# Designing a minibinder against bacterial PdxH

Target, pyridoxamine 5'-phosphate oxidase PdxH: MKALKFYFENTKGTGVLATADSSGKVDAAIYSRPHFLEADQLAFIMRDRLTHQNLTSNPHATFLFIENGPGYKGKRLFLKKVKEEENPELVGKIKRRRYTDDKQEPRFLVYFTLEKQLPLIGDGTD

Starting binder, 64 residues: NFSIAERQRTYEIILRGYEALDALYARSSGRARARVQEALARLEAFERMAKSREWLLTEAELNQ

Structure prediction before any mutation:
């Protein structure tokens, strides 16, 4: 997990988090790079929108990360939700923009274990 | 000071180090795992020094 933390801290790109409900109806949304706050876990901040709602009934997610620059470099992370925390700013875990705090919409820090990792472009060798 | 190419090489060295130590950690236990954890701590210290010495790209340079 240390290599992934270093990679994401030093690599620019665009992230997409894909989730589904219990019947398999899929969604995909833009998310920033993950946070590494606990050993062998990674976390995303999300509001109570479709991503978070899907994860309530279906813990599986895929994070698709596309590096800036040419060549379609990046990663696909296969994740399983293990826990979450409401309002992570109150516990001092995440730096946050002051102006968005006035909106009062709840936020969640959702923690995942990594089940599998593949490059962005499949190579057949997993 | 370091060029962009030299900073990229430093990044790759550190990344390869973490990849090797993560793999060793995953298959180690007991005293061997403790030694891997010590090596990880030293690599983390080197990473912090490299950032402070501008041997790595800064967040500002990464965000451009």
């Amino acid at each position: 997990m240390k290599a992934l933390k270093f990679y994401f801290e030093n690599t620019k790109g665009t992230g997409v988090l894909a989730t589904a409900d219990s019947s398999g109806k899929v969604d995909a949304a833009i998310y920033s790079r993950p946070h590494f706050l606990e050993a062998d876990q990674l976390a995303f901040i999300m509001r109570d929108r479709l991503t978070h709602q899907n994860l309530t009934s279906n813990p599986h997610a895929t994070f698709l990360f596309i590096e800036n620059g040419p060549g379609y470099k990046g990663k696909r992370l296969f994740l399983k939700k293990v826990k979450e925390e409401e309002n992570p700013e109150l516990v001092g875990k995440i730096k946050r923009r002051r102006y968005t705090d006035d909106k009062q919409e709840p936020r969640f820090l959702v923690y995942f274990t990594l089940e599998k990792q593949l490059p962005l472009i499949g190579d057949g060798t997993d | 000071n370091f060029s962009i190419a030299e900073r990229q090489r430093t990044y790759e060295i550190i990344l390869r180090g973490y990849e090797a130590l993560d793999a060793l950690y995953a298959r180690s236990s007991g005293r061997a795992r403790a030694r891997v954890q010590e090596a990880l701590a030293r690599l983390e210290a080197f990473e912090r020094m490299a950032k402070s010495r501008e041997w790595l790209l800064t967040e500002a340079e990464l965000n451009q």

The site lies at the beginning of the target chain. Met1 leads into a helix presenting Lys2, Ala3, Phe6, Tyr7, Glu9 and Asn10, followed by a loop with Thr11 and Lys12. The binder's first two helices lie against the target helix, and its third reaches the loop.

All structures here are predicted, and every verdict on binding is computed from them rather than measured. Each trial modifies the best design so far, called the template, and is compared with it.

## The start of the target helix

Trial 1. What happens with D22M in the binder's first helix and E44Q in its second?

Prediction: The modelled interface deteriorates sharply. In the template, binder Asp22 hydrogen-bonds to the backbone of target Met1, Lys2 and Ala3, while binder Glu44 forms a salt bridge with target Lys2. The exposed backbone NH groups at the start of a helix suit a carboxylate, as does lysine. Both acids are now gone, which may explain why the binder cannot be placed reliably.

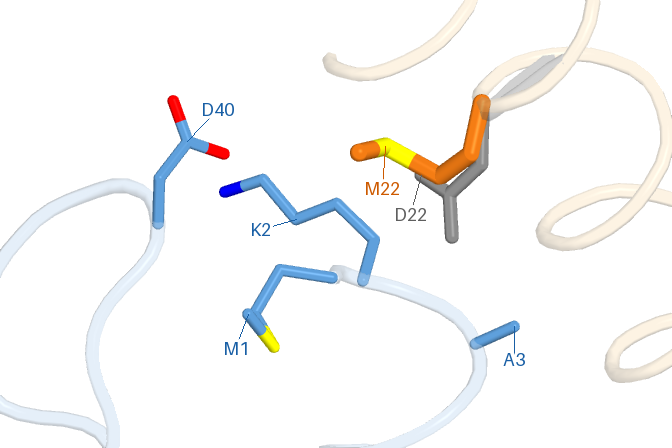
D22M on the template's pose, with the old side chain gray, the new one orange and target Met1, Lys2, Ala3 and Asp40 blue. These views use one predicted model apiece and draw its polar contacts as dashes; the text counts only contacts that most of the models share.

Trial 2. How does E44Q fare alongside D22A?

Prediction: This variant is far less likely to bind, by the model, and has no dependable pose. Alanine's side chain cannot make the hydrogen bonds of binder Asp22. Since it is small, missing acids explain both trials more plausibly than crowding does.

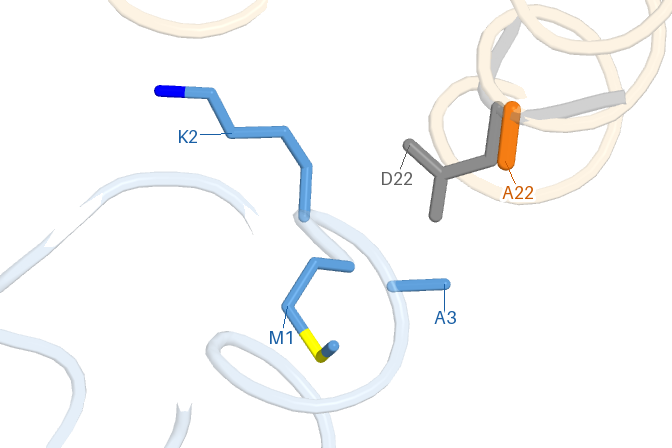
D22A on the template's pose, beside target Met1, Lys2 and Ala3.

Trial 3. What follows from D22W with L40R in the second helix?

Prediction: Binding becomes much less likely, by the model. Tryptophan removes the carboxylate, and arginine replaces binder Leu40, which rests against target Lys2. The two positive charges could repel, but the binder's placement is too uncertain to tell.

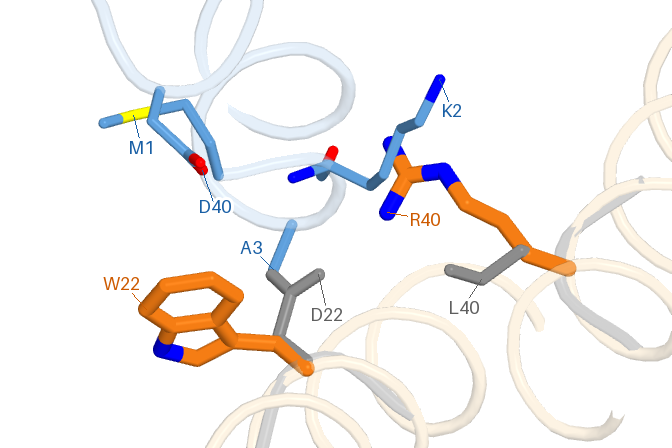
D22W and L40R on the template's pose, near target Met1, Lys2, Ala3 and Asp40.

Trial 4. What do Y18D and D22V, a turn apart in the first helix, do together?

Prediction: The modelled interface deteriorates greatly, leaving no clear pose. Binder Tyr18 normally spreads across target Lys2, Ala3 and Phe6, a surface that a short, charged aspartate would cover poorly. An acid at position 18 apparently cannot make up for losing both that ring and binder Asp22.

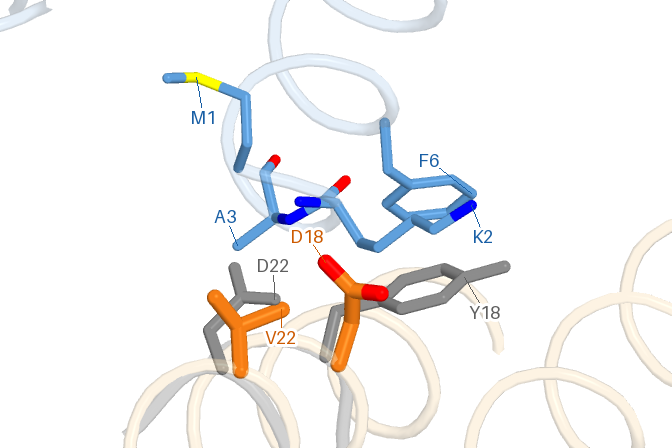
Y18D and D22V on the template's pose, with target Met1, Lys2, Ala3 and Phe6.

## The helix face and the adjoining loop

Trial 5. What is the effect of I14F in the first helix and L62Y in the third?

Prediction: The variant is about as likely to bind, by the model, so the template stays. Binder Phe14 meets target Phe6 as isoleucine does. Binder Tyr62 keeps leucine's contacts with target Asn10 and Lys12, adding hydrogen bonds to target Arg33 and the backbone of Thr11 and Lys12. Meanwhile, binder Lys51 loses its salt bridge to target Glu9, so gains and losses may cancel.

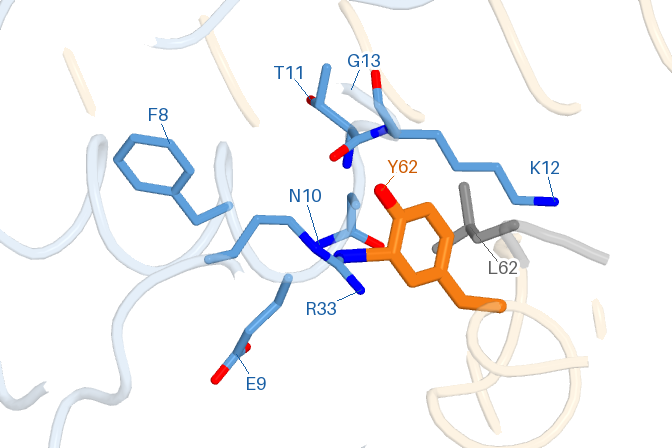
L62Y, with the old binder laid onto the new pose, near target Asn10, Thr11, Lys12 and Arg33.

Trial 6. How does the design respond to Y11F and D22F in the first helix?

Prediction: It is far less likely to bind, by the model. Binder Tyr11 lies against target Phe6 and Asn10 and hydrogen-bonds to Thr11. Phenylalanine keeps the ring but drops the hydroxyl, a mild change beside the loss of binder Asp22. No reliable pose emerges to help separate the two effects.

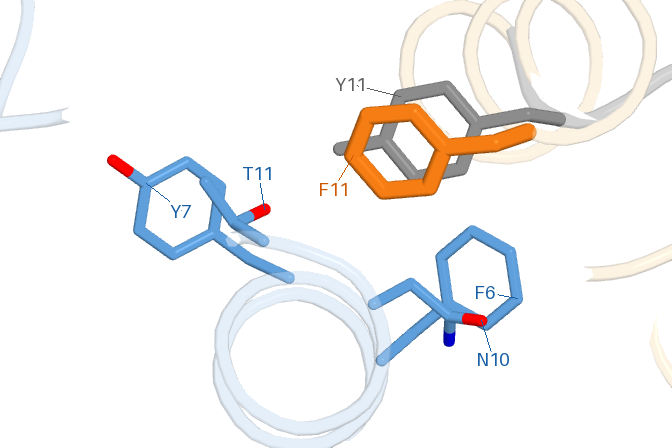
Y11F beside target Phe6, Tyr7, Asn10 and Thr11.

Trial 7. What comes of L15V and E19N, also in the first helix?

Prediction: The modelled interface deteriorates severely, and the binder's position becomes uncertain. In the template, binder Leu15 touches target Ala3 and Phe6, and binder Glu19 also touches Ala3. Both replacements are shorter and less favorable in a helix, so reach and helix stability may each suffer.

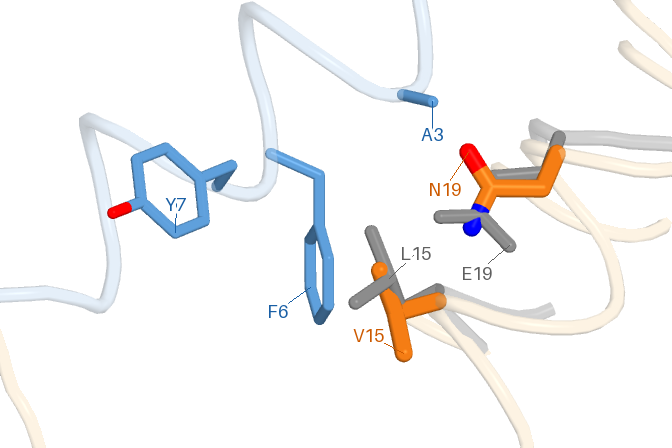
L15V and E19N with target Ala3, Phe6 and Tyr7.

Trial 8. What happens when Y11F is paired with L40F?

Prediction: The modelled interface improves greatly, and this design becomes the template. Binder Phe11 gives up the hydrogen bond to target Thr11 but keeps Phe6 and Asn10, and both it and binder Leu15 now reach target Tyr7. Binder Phe40 takes over leucine's contact with target Lys2, while binder Asp22 stops packing against that lysine but retains its hydrogen bonds.

Broader hydrophobic packing is a plausible cause, though neither change is tested alone. Because Y11F is accepted here, D22F looks like the main problem in trial 6.

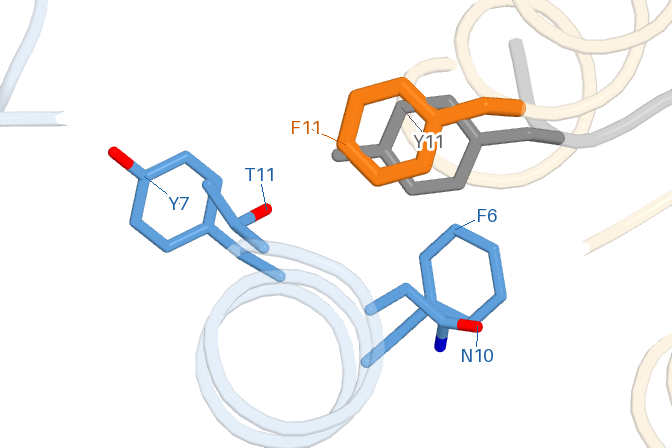
Y11F among target Phe6, Tyr7, Asn10 and Thr11.

## Both ends of the target helix

Trial 9. With binder Phe11 and Phe40 carried forward, what do F11W and D22Y do?

Prediction: They make binding much less likely, by the model, and no trustworthy pose remains. Tryptophan may fit poorly where binder Phe11 meets target Phe6, Tyr7 and Asn10. Yet losing binder Asp22's hydrogen bonds could be enough, so the trial says little about tryptophan itself.

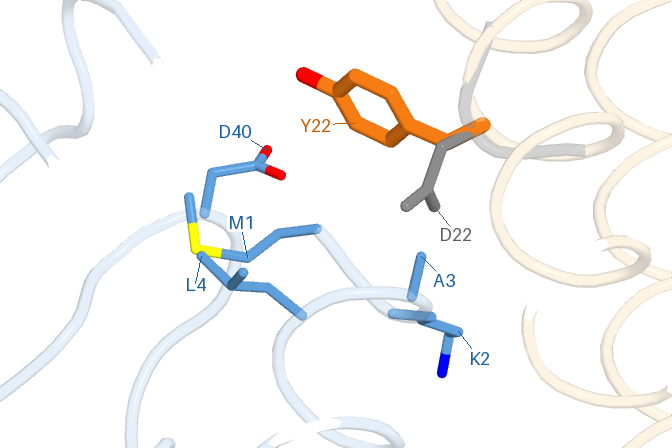
D22Y on the template's pose, near target Met1, Lys2, Ala3, Leu4 and Asp40.

Trial 10. How do Y18M and D22W affect the template?

Prediction: A large deterioration of the modelled interface follows, with the binder's placement unresolved. Methionine is hydrophobic but lacks the flat ring that binder Tyr18 lays over target Lys2, Ala3 and Phe6. The acid at binder position 22 also disappears, which obscures any cost of Y18M.

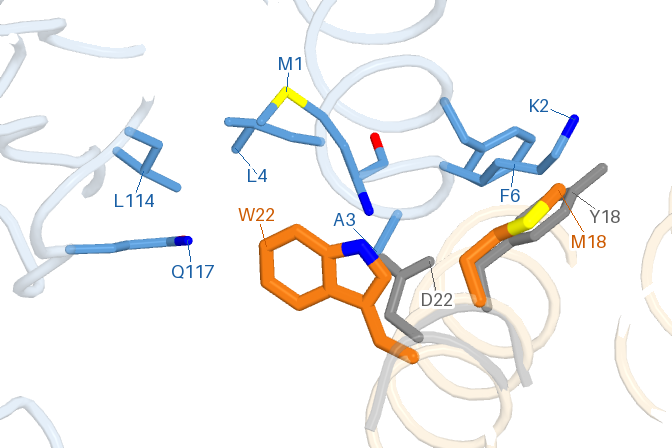
Y18M and D22W on the template's pose, with target residues including Met1, Lys2, Ala3 and Phe6.

Trial 11. What results from E19P in the first helix and K51L in the second?

Prediction: By the model, this design is far less likely to bind. Binder Glu19 contacts target Ala3, whereas binder Lys51 only grazes target Asn10 in this template. The variant yields no convincing pose. Proline lacks a backbone NH and tends to break helices, making it the likelier cause.

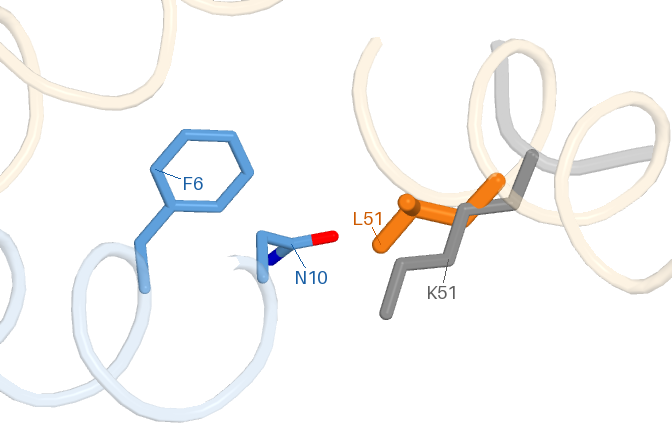
K51L on the template's pose, beside target Phe6 and Asn10.

## The binder's loop and the interface rim

Trial 12. What about F40R together with L56I, in the loop after the second helix?

Prediction: The modelled interface deteriorates. Binder Arg40 still touches target Lys2, and binder Ile56 still touches target Phe6. Binder Asp22 regains packing against the lysine as binder Glu44 loses it. Like charges side by side, or isoleucine's different branching, could be responsible. Arg40 also features in trial 3, but is never tried alone.

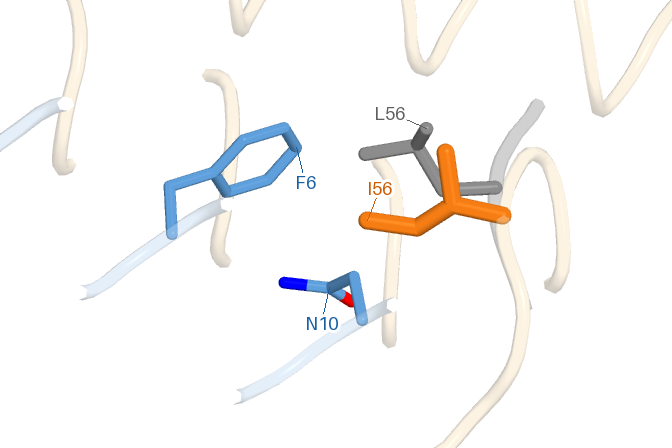
L56I next to target Phe6 and Asn10.

Trial 13. What do S52E in the second helix and L57K in the loop bring?

Prediction: The design is more likely to bind, by the model, and becomes the template. Binder position 52 has no lasting target contact before or after, and Lys57 loses leucine's faint touch on target Asn10. Binder Glu44 also stops packing against target Lys2. These contacts do not explain the gain.

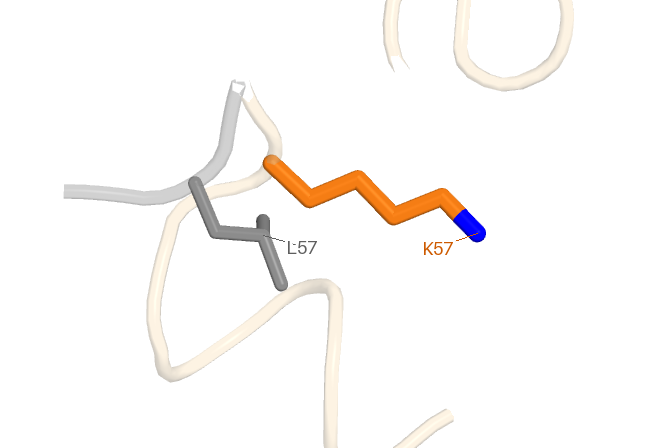
L57K, with no target residue close enough to be drawn.

Trial 14. With binder Glu52 and Lys57 retained, how do I14V and L56M fare?

Prediction: Binding is less likely, by the model. Both binder positions contact target Phe6 before and after, so the contacts alone offer no reason. Valine is smaller and methionine more flexible, and either might loosen the fit around the ring.

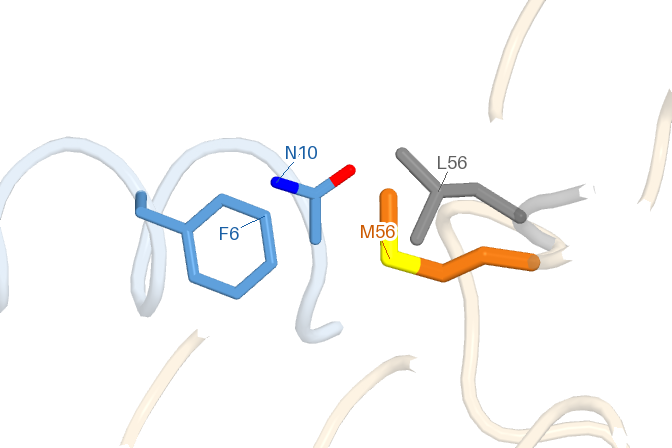
L56M alongside target Phe6 and Asn10.

Trial 15. What is the outcome of R7K and D22E in the first helix?

Prediction: The modelled interface improves, and both changes enter the template. Binder Glu22 preserves the hydrogen bonds to the backbone of target Met1, Lys2 and Ala3, and packs against Ala3 as binder Glu19 ceases to. Binder Glu44 again packs against target Lys2, and binder Asn63 gains a hydrogen bond to target Lys12. The longer acid may sit better at the helix start. R7K could also contribute, although neither side chain there steadily contacts the target.

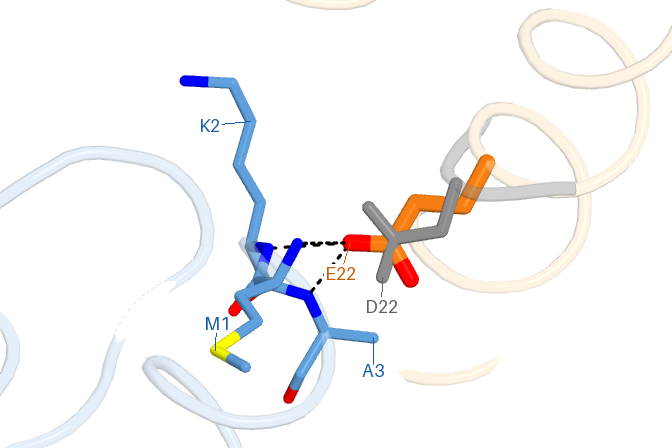
D22E with target Met1, Lys2 and Ala3.

Trial 16. What happens with E47G in the second helix and L62G in the third?

Prediction: The modelled interface deteriorates sharply. Binder Glu47 lies against target Phe6, and binder Leu62 against target Asn10 and Lys12. Neither glycine keeps a steady contact, and binder Glu44 loses its packing against target Lys2. Removing Glu47 takes a like charge away from target Glu9, but lost packing and more flexible helices probably outweigh any relief.

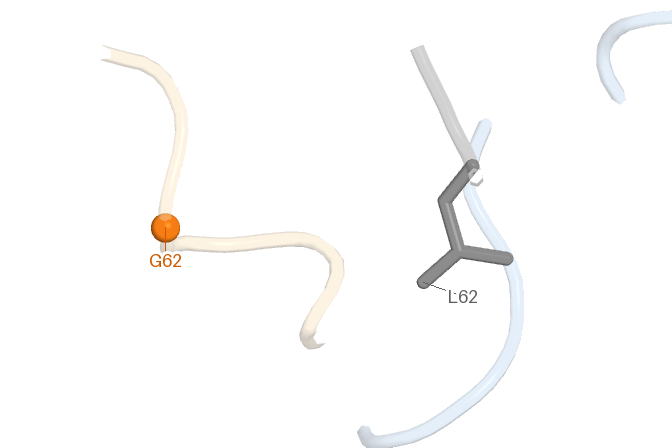
L62G, with the old binder laid onto the new pose and no target residue near enough to be drawn.

## The whole interface

The best design comes from trial 15 and carries R7K, Y11F, D22E, L40F, S52E and L57K. By the model, it is far more likely to bind than the starting design, and its interface is predicted with confidence.

Final binder: NFSIAEKQRTFEIILRGYEALEALYARSSGRARARVQEAFARLEAFERMAKEREWLKTEAELNQ

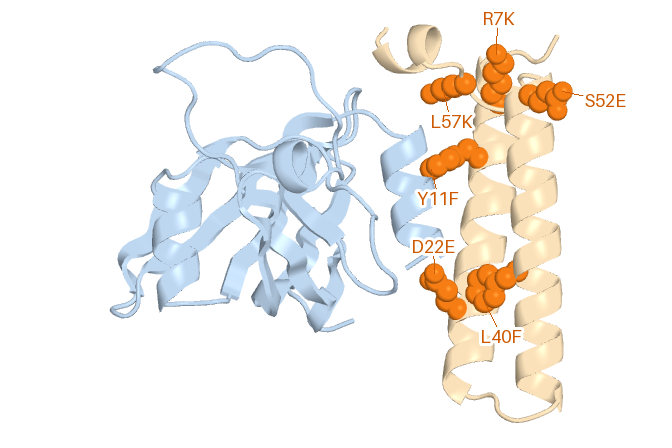
The final complex, with the target pale blue, the binder pale orange and side chains that differ from the start as orange spheres.

The predictions favor an acid at binder position 22 to cap the start of the target helix. Aspartate and glutamate both make the hydrogen bonds, and the best design has glutamate. Nearby, target Lys2 is met by hydrophobic packing from binder Phe40 and a salt bridge from binder Glu44.

They also favor a largely hydrophobic enclosure for target Phe6, built from binder Phe11, Ile14, Leu15, Tyr18 and Leu56, with Glu47 alongside. Binder Phe11 and Leu15 extend this surface to target Tyr7. At the far end, binder position 62 suits a substantial side chain, leucine or apparently tyrosine, against target Asn10 and Lys12, while binder Asn63 hydrogen-bonds to that lysine.

Since all changes come in pairs, cautions about single binder positions are inferences. The predictions weigh against nonpolar or aromatic residues at 22, arginine at 40, shrinking or reshaping the side chains around target Phe6, and proline or glycine in the contacting helices.